Side-chain substitutions in a minibinder against a Lokiarchaeota MIT domain-containing protein

The target is an MIT domain-containing protein from a Lokiarchaeota archaeon.

Target sequence: MQAQSDQKLRAPTHLGLLLKEAGSIALQAVNLDKENHPASTIPLYLHAAHLILESTILLTNGQGRFDFVKKAEEYLHRAKALIAQEITRNAEDNRKVTQIVDMSR

Starting binder sequence: MSDEDVDEFEKVIKLIEREADRILDIIDDRGPKNRPGYWKVVREIFKKLKAAAGANLEALLELVDYLMEIVRRYRRFFREEDFEAAWEEER

Structure prediction before any mutation:
Amino acid sequence: MQAQSDQKLRAPTHLGLLLKEAGSIALQAVNLDKENHPASTIPLYLHAAHLILESTILLTNGQGRFDFVKKAEEYLHRAKALIAQEITRNAEDNRKVTQIVDMSR
Amino acid sequence: MSDEDVDEFEKVIKLIEREADRILDIIDDRGPKNRPGYWKVVREIFKKLKAAAGANLEALLELVDYLMEIVRRYRRFFREEDFEAAWEEER
Repeated sequence: MQAQSDQKLRAPTHLGLLLKEAGSIALQAVNLDKENHPASTIPLYLHAAHLILESTILLTNGQGRFDFVKKAEEYLHRAKALIAQEITRNAEDNRKVTQIVDMSR
Repeated sequence: MSDEDVDEFEKVIKLIEREADRILDIIDDRGPKNRPGYWKVVREIFKKLKAAAGANLEALLELVDYLMEIVRRYRRFFREEDFEAAWEEER
């Protein structure tokens, strides 16, 4: 079997792999977001944003970096909104449990 | 979520807060071009976010908020450098 650990062609292949993975994960995040699965959606948006920000290290084009940073920011914004929604939902659930315990006396 | 998980996540947040303050100072002082310090800290933030997956949601929200501020300030410097002279020379 050939050596799997030595990849010398870093810059163009690595950028392409990062962007393909980021796109796939972003698509998964958008689909789960549409299906209202926030617990699964949040880490996917964070992961897509991470991969996009990593790929900006490899870009030499300033406009390309700007566009990718903007896209990463959009995914972070959505993850933040979903996290905030989950915090609110958990607070509502805890309030209902407290009311049930009080009534059981 | 266990007390150990909450304590560990709070330590991660404090580390991120210190690094975010340092990054914001660097970005304000030097601009956002391909400086290794900026990208090292962004990678560390994402490592901590991944390590804290499933942790306290309030802590996760604070980490994301700090990361967004870092990204916003980085993006702001690109917009200011968008005016022609810097882009023409950097090609």

All structures and binding outcomes here are predicted by computation, and none is measured.

1. The first mutant combines F46→E, L57→E and L61→Y. In the starting binder, F46 rests on target H50 and L53, L57 on target I83, E86 and I87, and L61 on target K80, I83 and I87. The mutant's predicted grip is looser, so the starting design remains the incumbent. No reliable bound structure emerges. Placing carboxylates against nonpolar side chains is a plausible cause, although the three effects cannot be separated.

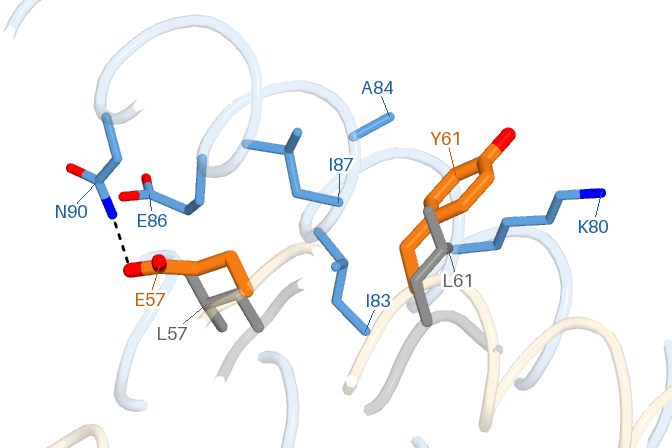
Binder L61→Y and L57→E near target K80, I83, E86 and I87, with old side chains gray, new ones orange and target residues blue. Throughout, dashed lines are the polar contacts of just the one model drawn; the text follows the consensus of the predictions, so the two can differ.

2. L67→M and M68→W alter neighbors on the binder's third helix. Both original residues touch target L76, and M68 also reaches target H77 and K80. The pair is predicted to be affinity-reducing and is dropped. The complex cannot be modelled with confidence; perhaps the rigid indole fits poorly where flexible methionine lay.

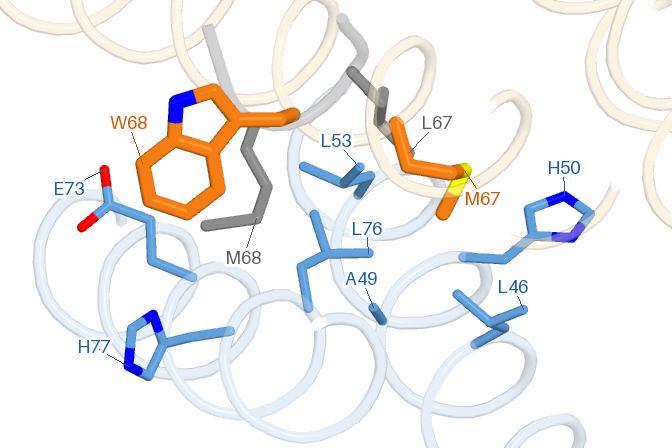
Binder M68→W and L67→M near target L53, E73, L76 and H77.

3. R43→K changes a second-helix residue with no lasting target contact, while Y74→H changes a third-helix residue lying against target V69. With both built in, the target is expected to find the binder a looser partner, and the incumbent stands. The binding position is uncertain, but suspicion falls on the loss of tyrosine, since it alone of the two touched the target.

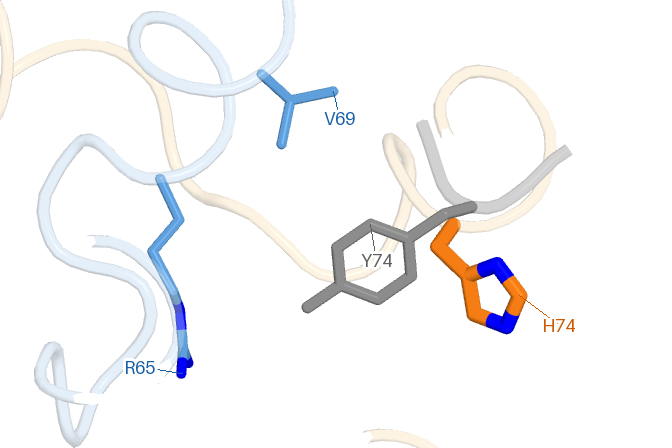
Binder Y74→H near target R65 and V69.

4. M68→L comes with R75→K. Binder M68 touches target L76, H77 and K80, while R75 lies along target F66, V69 and K70 and forms a salt bridge with target E73. The computed outcome for target engagement is an improvement, and this mutant becomes the incumbent. L68 keeps the methionine's partners and adds target E73. K75 keeps the salt bridge without the arginine's close approach to positively charged target K70. Better packing, reduced repulsion or both may be responsible.

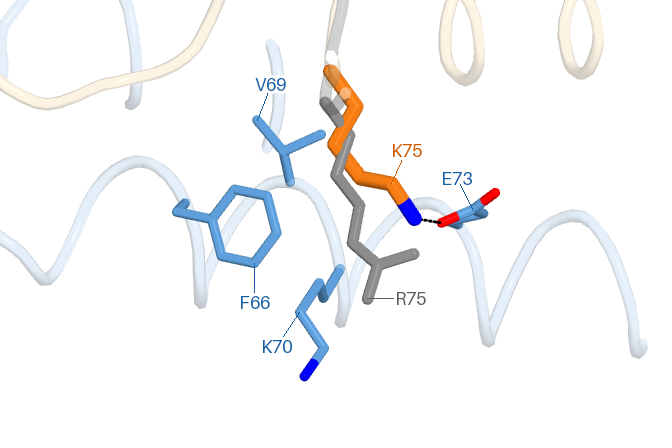
Binder R75→K near target F66, V69, K70 and E73.

5. L57→Y and L68→N replace two leucines, the first touching target I83, E86 and I87, the second target E73, L76, H77 and K80. Carrying both, the binder is predicted to be weaker than the incumbent, so the leucines stay. There is no dependable bound model to inspect. Asparagine is polar and a poor helix former, which may make it an unsuitable cover for target L76, though the tyrosine could also contribute.

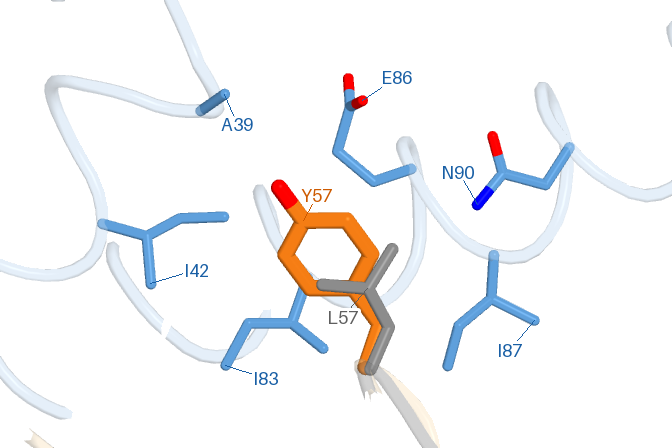
Binder L57→Y near target I83, E86 and I87.

6. L61→E and F78→V lie toward opposite ends of the third helix, where L61 meets target K80, I83 and I87, and F78 meets target R65 and V69. The modelled effect on binding is favorable, and both are carried forward. E61 still touches target I83 and I87, and V78 sits against target R65 and F66. Binder Y74 gains target T56, while binder E81 and D82 form salt bridges with target R65. The smaller valine may let this end of the helix settle closer, but neither substitution is tested alone.

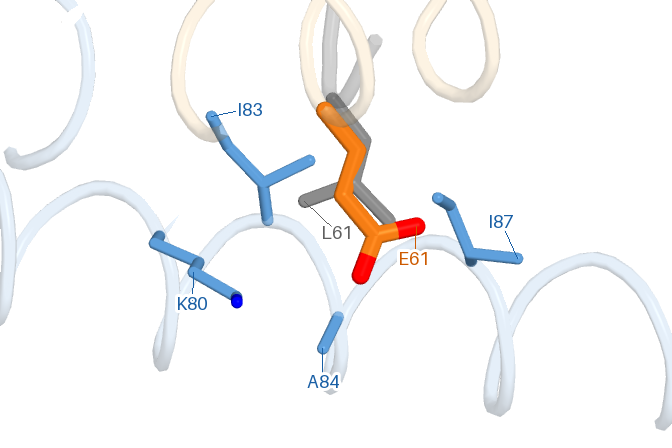
Binder L61→E near target K80, I83, A84 and I87.

7. E8→Q alters a first-helix residue without a steady partner, and L60→Y replaces a leucine touching target I83. The predicted grip is neither appreciably tighter nor looser, and the incumbent is kept. Q8 remains unengaged, whereas Y60 reaches target I42 and L46 as well as I83. There seems to be room for a ring here, but the extra contact brings no evident benefit.

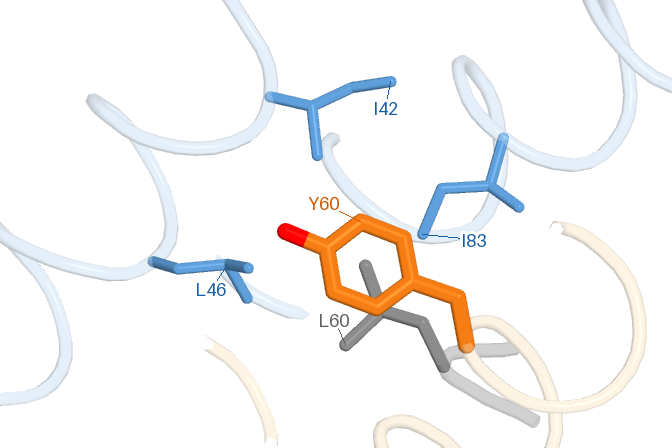
Binder L60→Y near target I42, L46 and I83.

8. V12→A, R72→Q and Y74→H are made together. Binder V12 and R72 have no persistent contacts, but Y74 now lies against target L53, T56 and V69 and hydrogen-bonds to that threonine. The set is predicted to be strongly affinity-reducing and is rejected. A12 touches target P43 and Q72 hydrogen-bonds to target E73, yet H74 only grazes target V69. Histidine is probably too short to take over the tyrosine's role, a reading consistent with mutant 3.

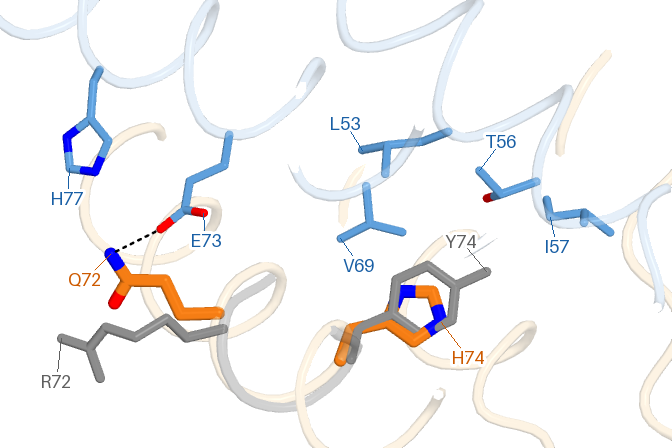
Binder Y74→H and R72→Q near target L53, T56, V69 and E73.

9. F9→Y, E19→V and R22→K all change first-helix residues that make no steady contact with the target. With these engineered in, the target is expected to find the binder a tighter partner, and the mutant becomes the incumbent. Y9 hydrogen-bonds to the backbone of target A39 and leans on target I42 and P43. V19 nestles against target H50, L53 and E54, while K22 pairs with that glutamate and touches target I57. Binder V12, L15 and I16 also join the interface, although binder F46 leaves target H50. The first helix apparently becomes a second binding surface, perhaps helped by both the added hydroxyl and the removal of a negative charge near target E54.

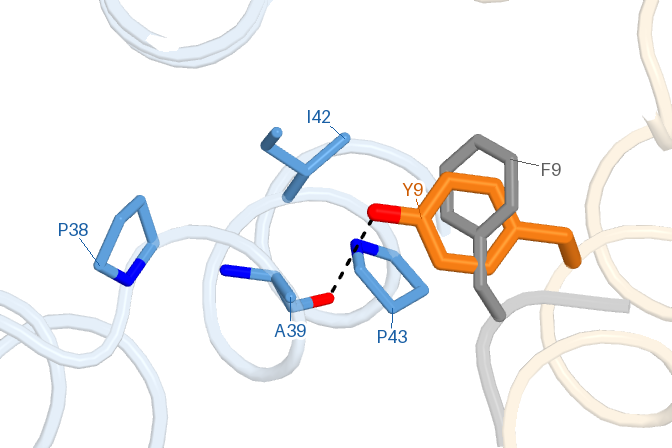
Binder F9→Y near target P38, A39, I42 and P43.

10. The next mutant carries V12→L, L15→K and E61→D. In the incumbent, V12 touches target L46 and H47, L15 touches target H50, and E61 touches target I83 and I87. The computed outcome for engagement is a loss, and none is retained. L12 adds target P43, K15 keeps target H50, and D61 adds a salt bridge with target K80. These contacts do not explain the decline.

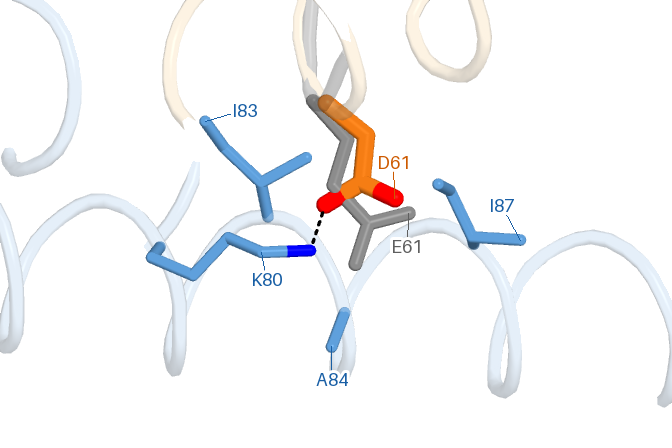
Binder E61→D near target K80, I83, A84 and I87.

11. D65→S replaces the binder's salt-bridge partner for target K80, and L67→Y replaces a leucine resting on target L76. Carrying both, the binder is predicted to be little different from the incumbent, which stays. S65 hydrogen-bonds to target K80, and Y67 spans target L53 and L76. Either both substitutions are tolerated, or the wider packing offsets the lost charge pair.

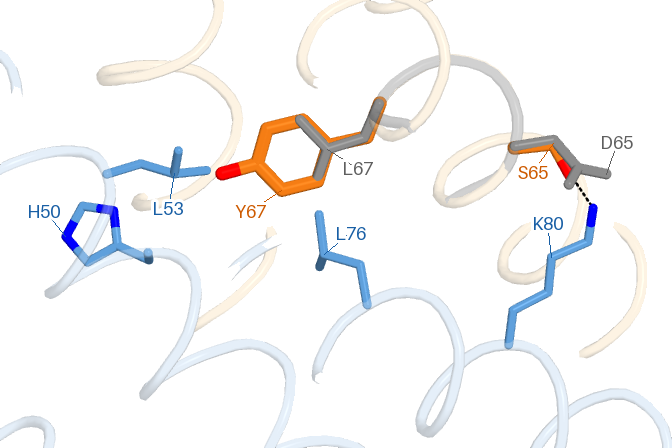
Binder L67→Y and D65→S near target L53, L76 and K80.

12. E8→L is paired with D65→E. Binder E8 by now touches target P43, and D65 forms its salt bridge with target K80. The modelled effect on binding is neutral, and neither is adopted. Both new side chains preserve the old interactions, and binder V64 picks up target L76. Much the same interface probably accounts for much the same result.

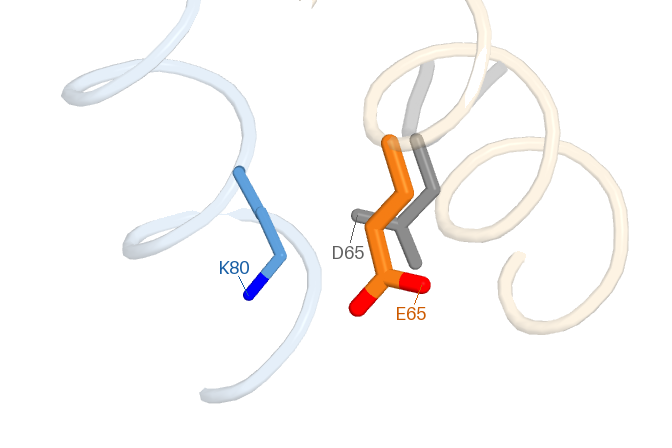
Binder D65→E beside target K80.

13. V12→L and L15→K return, this time with E89→L. Binder V12 touches target L46 and H47, L15 touches target H50, and E89 has no regular partner. The predicted grip is about as tight as before, leaving the incumbent in place. L12 adds target P43, K15 stays on target H50 and L89 is unengaged, while binder Y9 loses its hydrogen bond and binder I16 leaves target L46. The comparison suggests that E61→D is the liability in mutant 10, possibly because aspartate suits a helix less well than glutamate does.

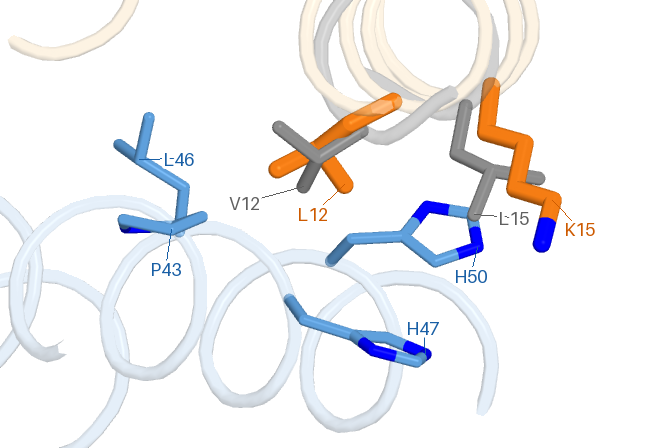
Binder V12→L and L15→K near target P43, L46, H47 and H50.

14. Y74→P accompanies D82→N. Binder Y74 contacts target L53, T56 and V69, while D82 hydrogen-bonds to the backbone of target G62 and pairs with target R65. Prediction marks the combination as strongly affinity-reducing, and it is discarded. No trustworthy bound arrangement is found. Proline removes the aromatic ring and probably distorts the third helix, while asparagine lacks the charge for a salt bridge.

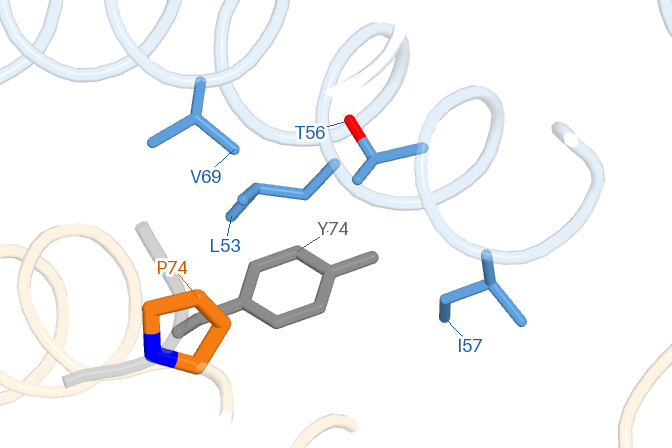
Binder Y74→P near target L53, T56, I57 and V69.

15. K22→A and K75→E replace two binder lysines. K22 pairs with target E54 and touches target I57; K75 pairs with target E73 and lies along target F66, V69 and K70. The target is expected to find this mutant a looser partner, so both lysines remain. A22 scarcely reaches target I57, and E75, though still on target F66 and V69, brings its negative charge close to target E73. Lost salt bridges and added repulsion are the likely causes.

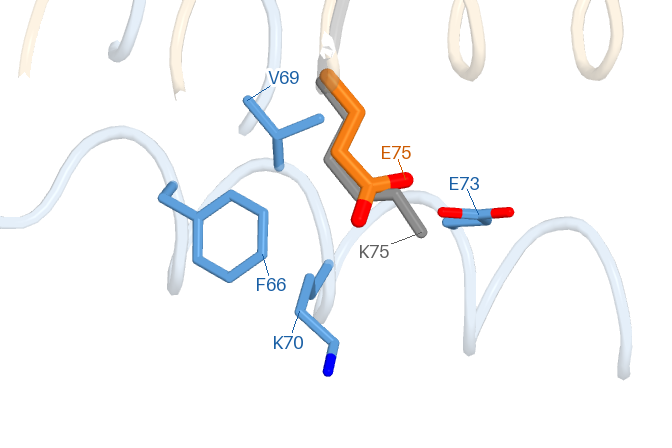
Binder K75→E near target F66, V69, K70 and E73.

16. E58→K and V64→F change third-helix residues that touch target I87 and K80, respectively. The computed outcome for engagement is a loss, and the incumbent holds. K58 only brushes target I87, while F64 spreads over target I42, A79, K80 and I83. Contacts on the first helix shift as well: binder L15 gains target L46 and H47, but binder Y9 loses its hydrogen bond and its contact with target P43. The bulky ring may displace that helix, although the charge reversal could share the blame.

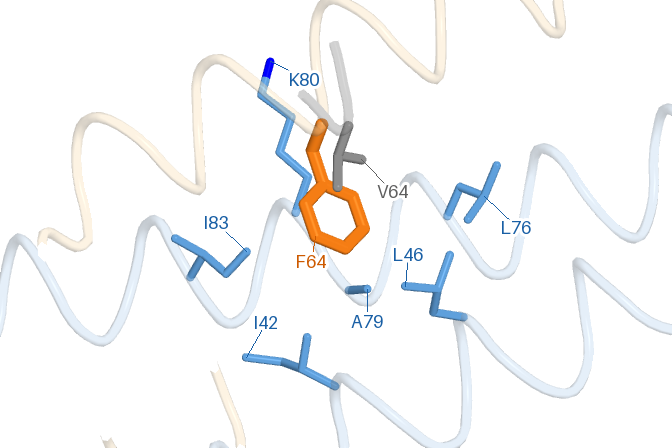
Binder V64→F near target I42, A79, K80 and I83.

17. L15→K, V71→M and A85→E are combined. Binder L15 touches target H50, V71 sits against target L53 and E73, and A85 meets target N61. Carrying all three, the binder is predicted to be far weaker than the incumbent, and they are set aside. Its placement on the target is unresolved. Because L15→K is tolerated in mutant 13, crowding by the longer side chain at binder position 71 or 85 is the likelier cause.

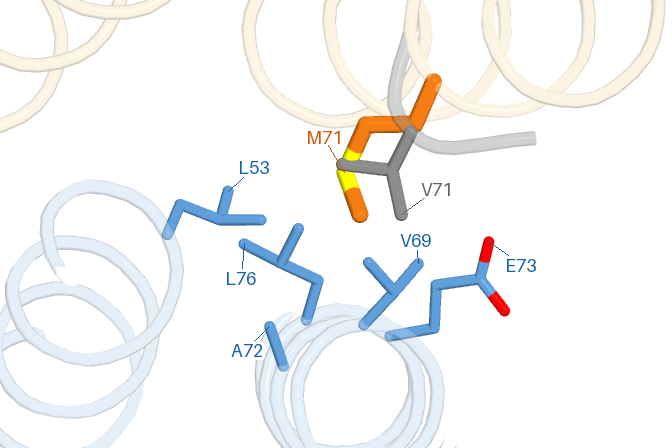
Binder V71→M near target L53, V69, A72, E73 and L76.

The best design overall is mutant 9, which is predicted to bind far better than the starting design and has a confidently modelled interface. It carries F9→Y, E19→V, R22→K, L61→E, M68→L, R75→K and F78→V.

Final binder sequence: MSDEDVDEYEKVIKLIERVADKILDIIDDRGPKNRPGYWKVVREIFKKLKAAAGANLEALEELVDYLLEIVRRYKRFVREEDFEAAWEEER

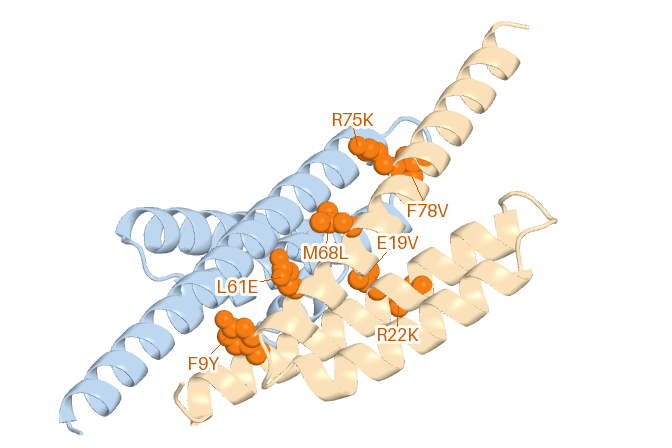
The final complex, with the target pale blue, the binder pale orange and side chains that differ from the start shown as orange spheres.

The predictions favor a binder that lays two helices along this target. On the third helix, they favor modest aliphatic side chains: L57 and L60 against target I83, V64 against target K80, L67 and L68 against target L76, V71 against target L53, and V78 against target F66. Binder position 74 appears to need tyrosine, which both covers nonpolar surface and hydrogen-bonds to target T56. On the first helix, the favored pattern is Y9 reaching the backbone of target A39, followed by nonpolar V12, L15, I16 and V19 along target L46, H50 and L53.

Around this core, the predictions favor complementary charges: binder K22 with target E54, binder K75 with target E73, and binder E81 and D82 with target R65. Binder positions 8, 60 and 65 appear more permissive. Because the substitutions come in groups, the cautions are inferences, but the predictions argue against histidine or proline at binder position 74, a negative charge at 75, replacement of L57, a small polar residue at 68, and added bulk at 64, 68 or 71.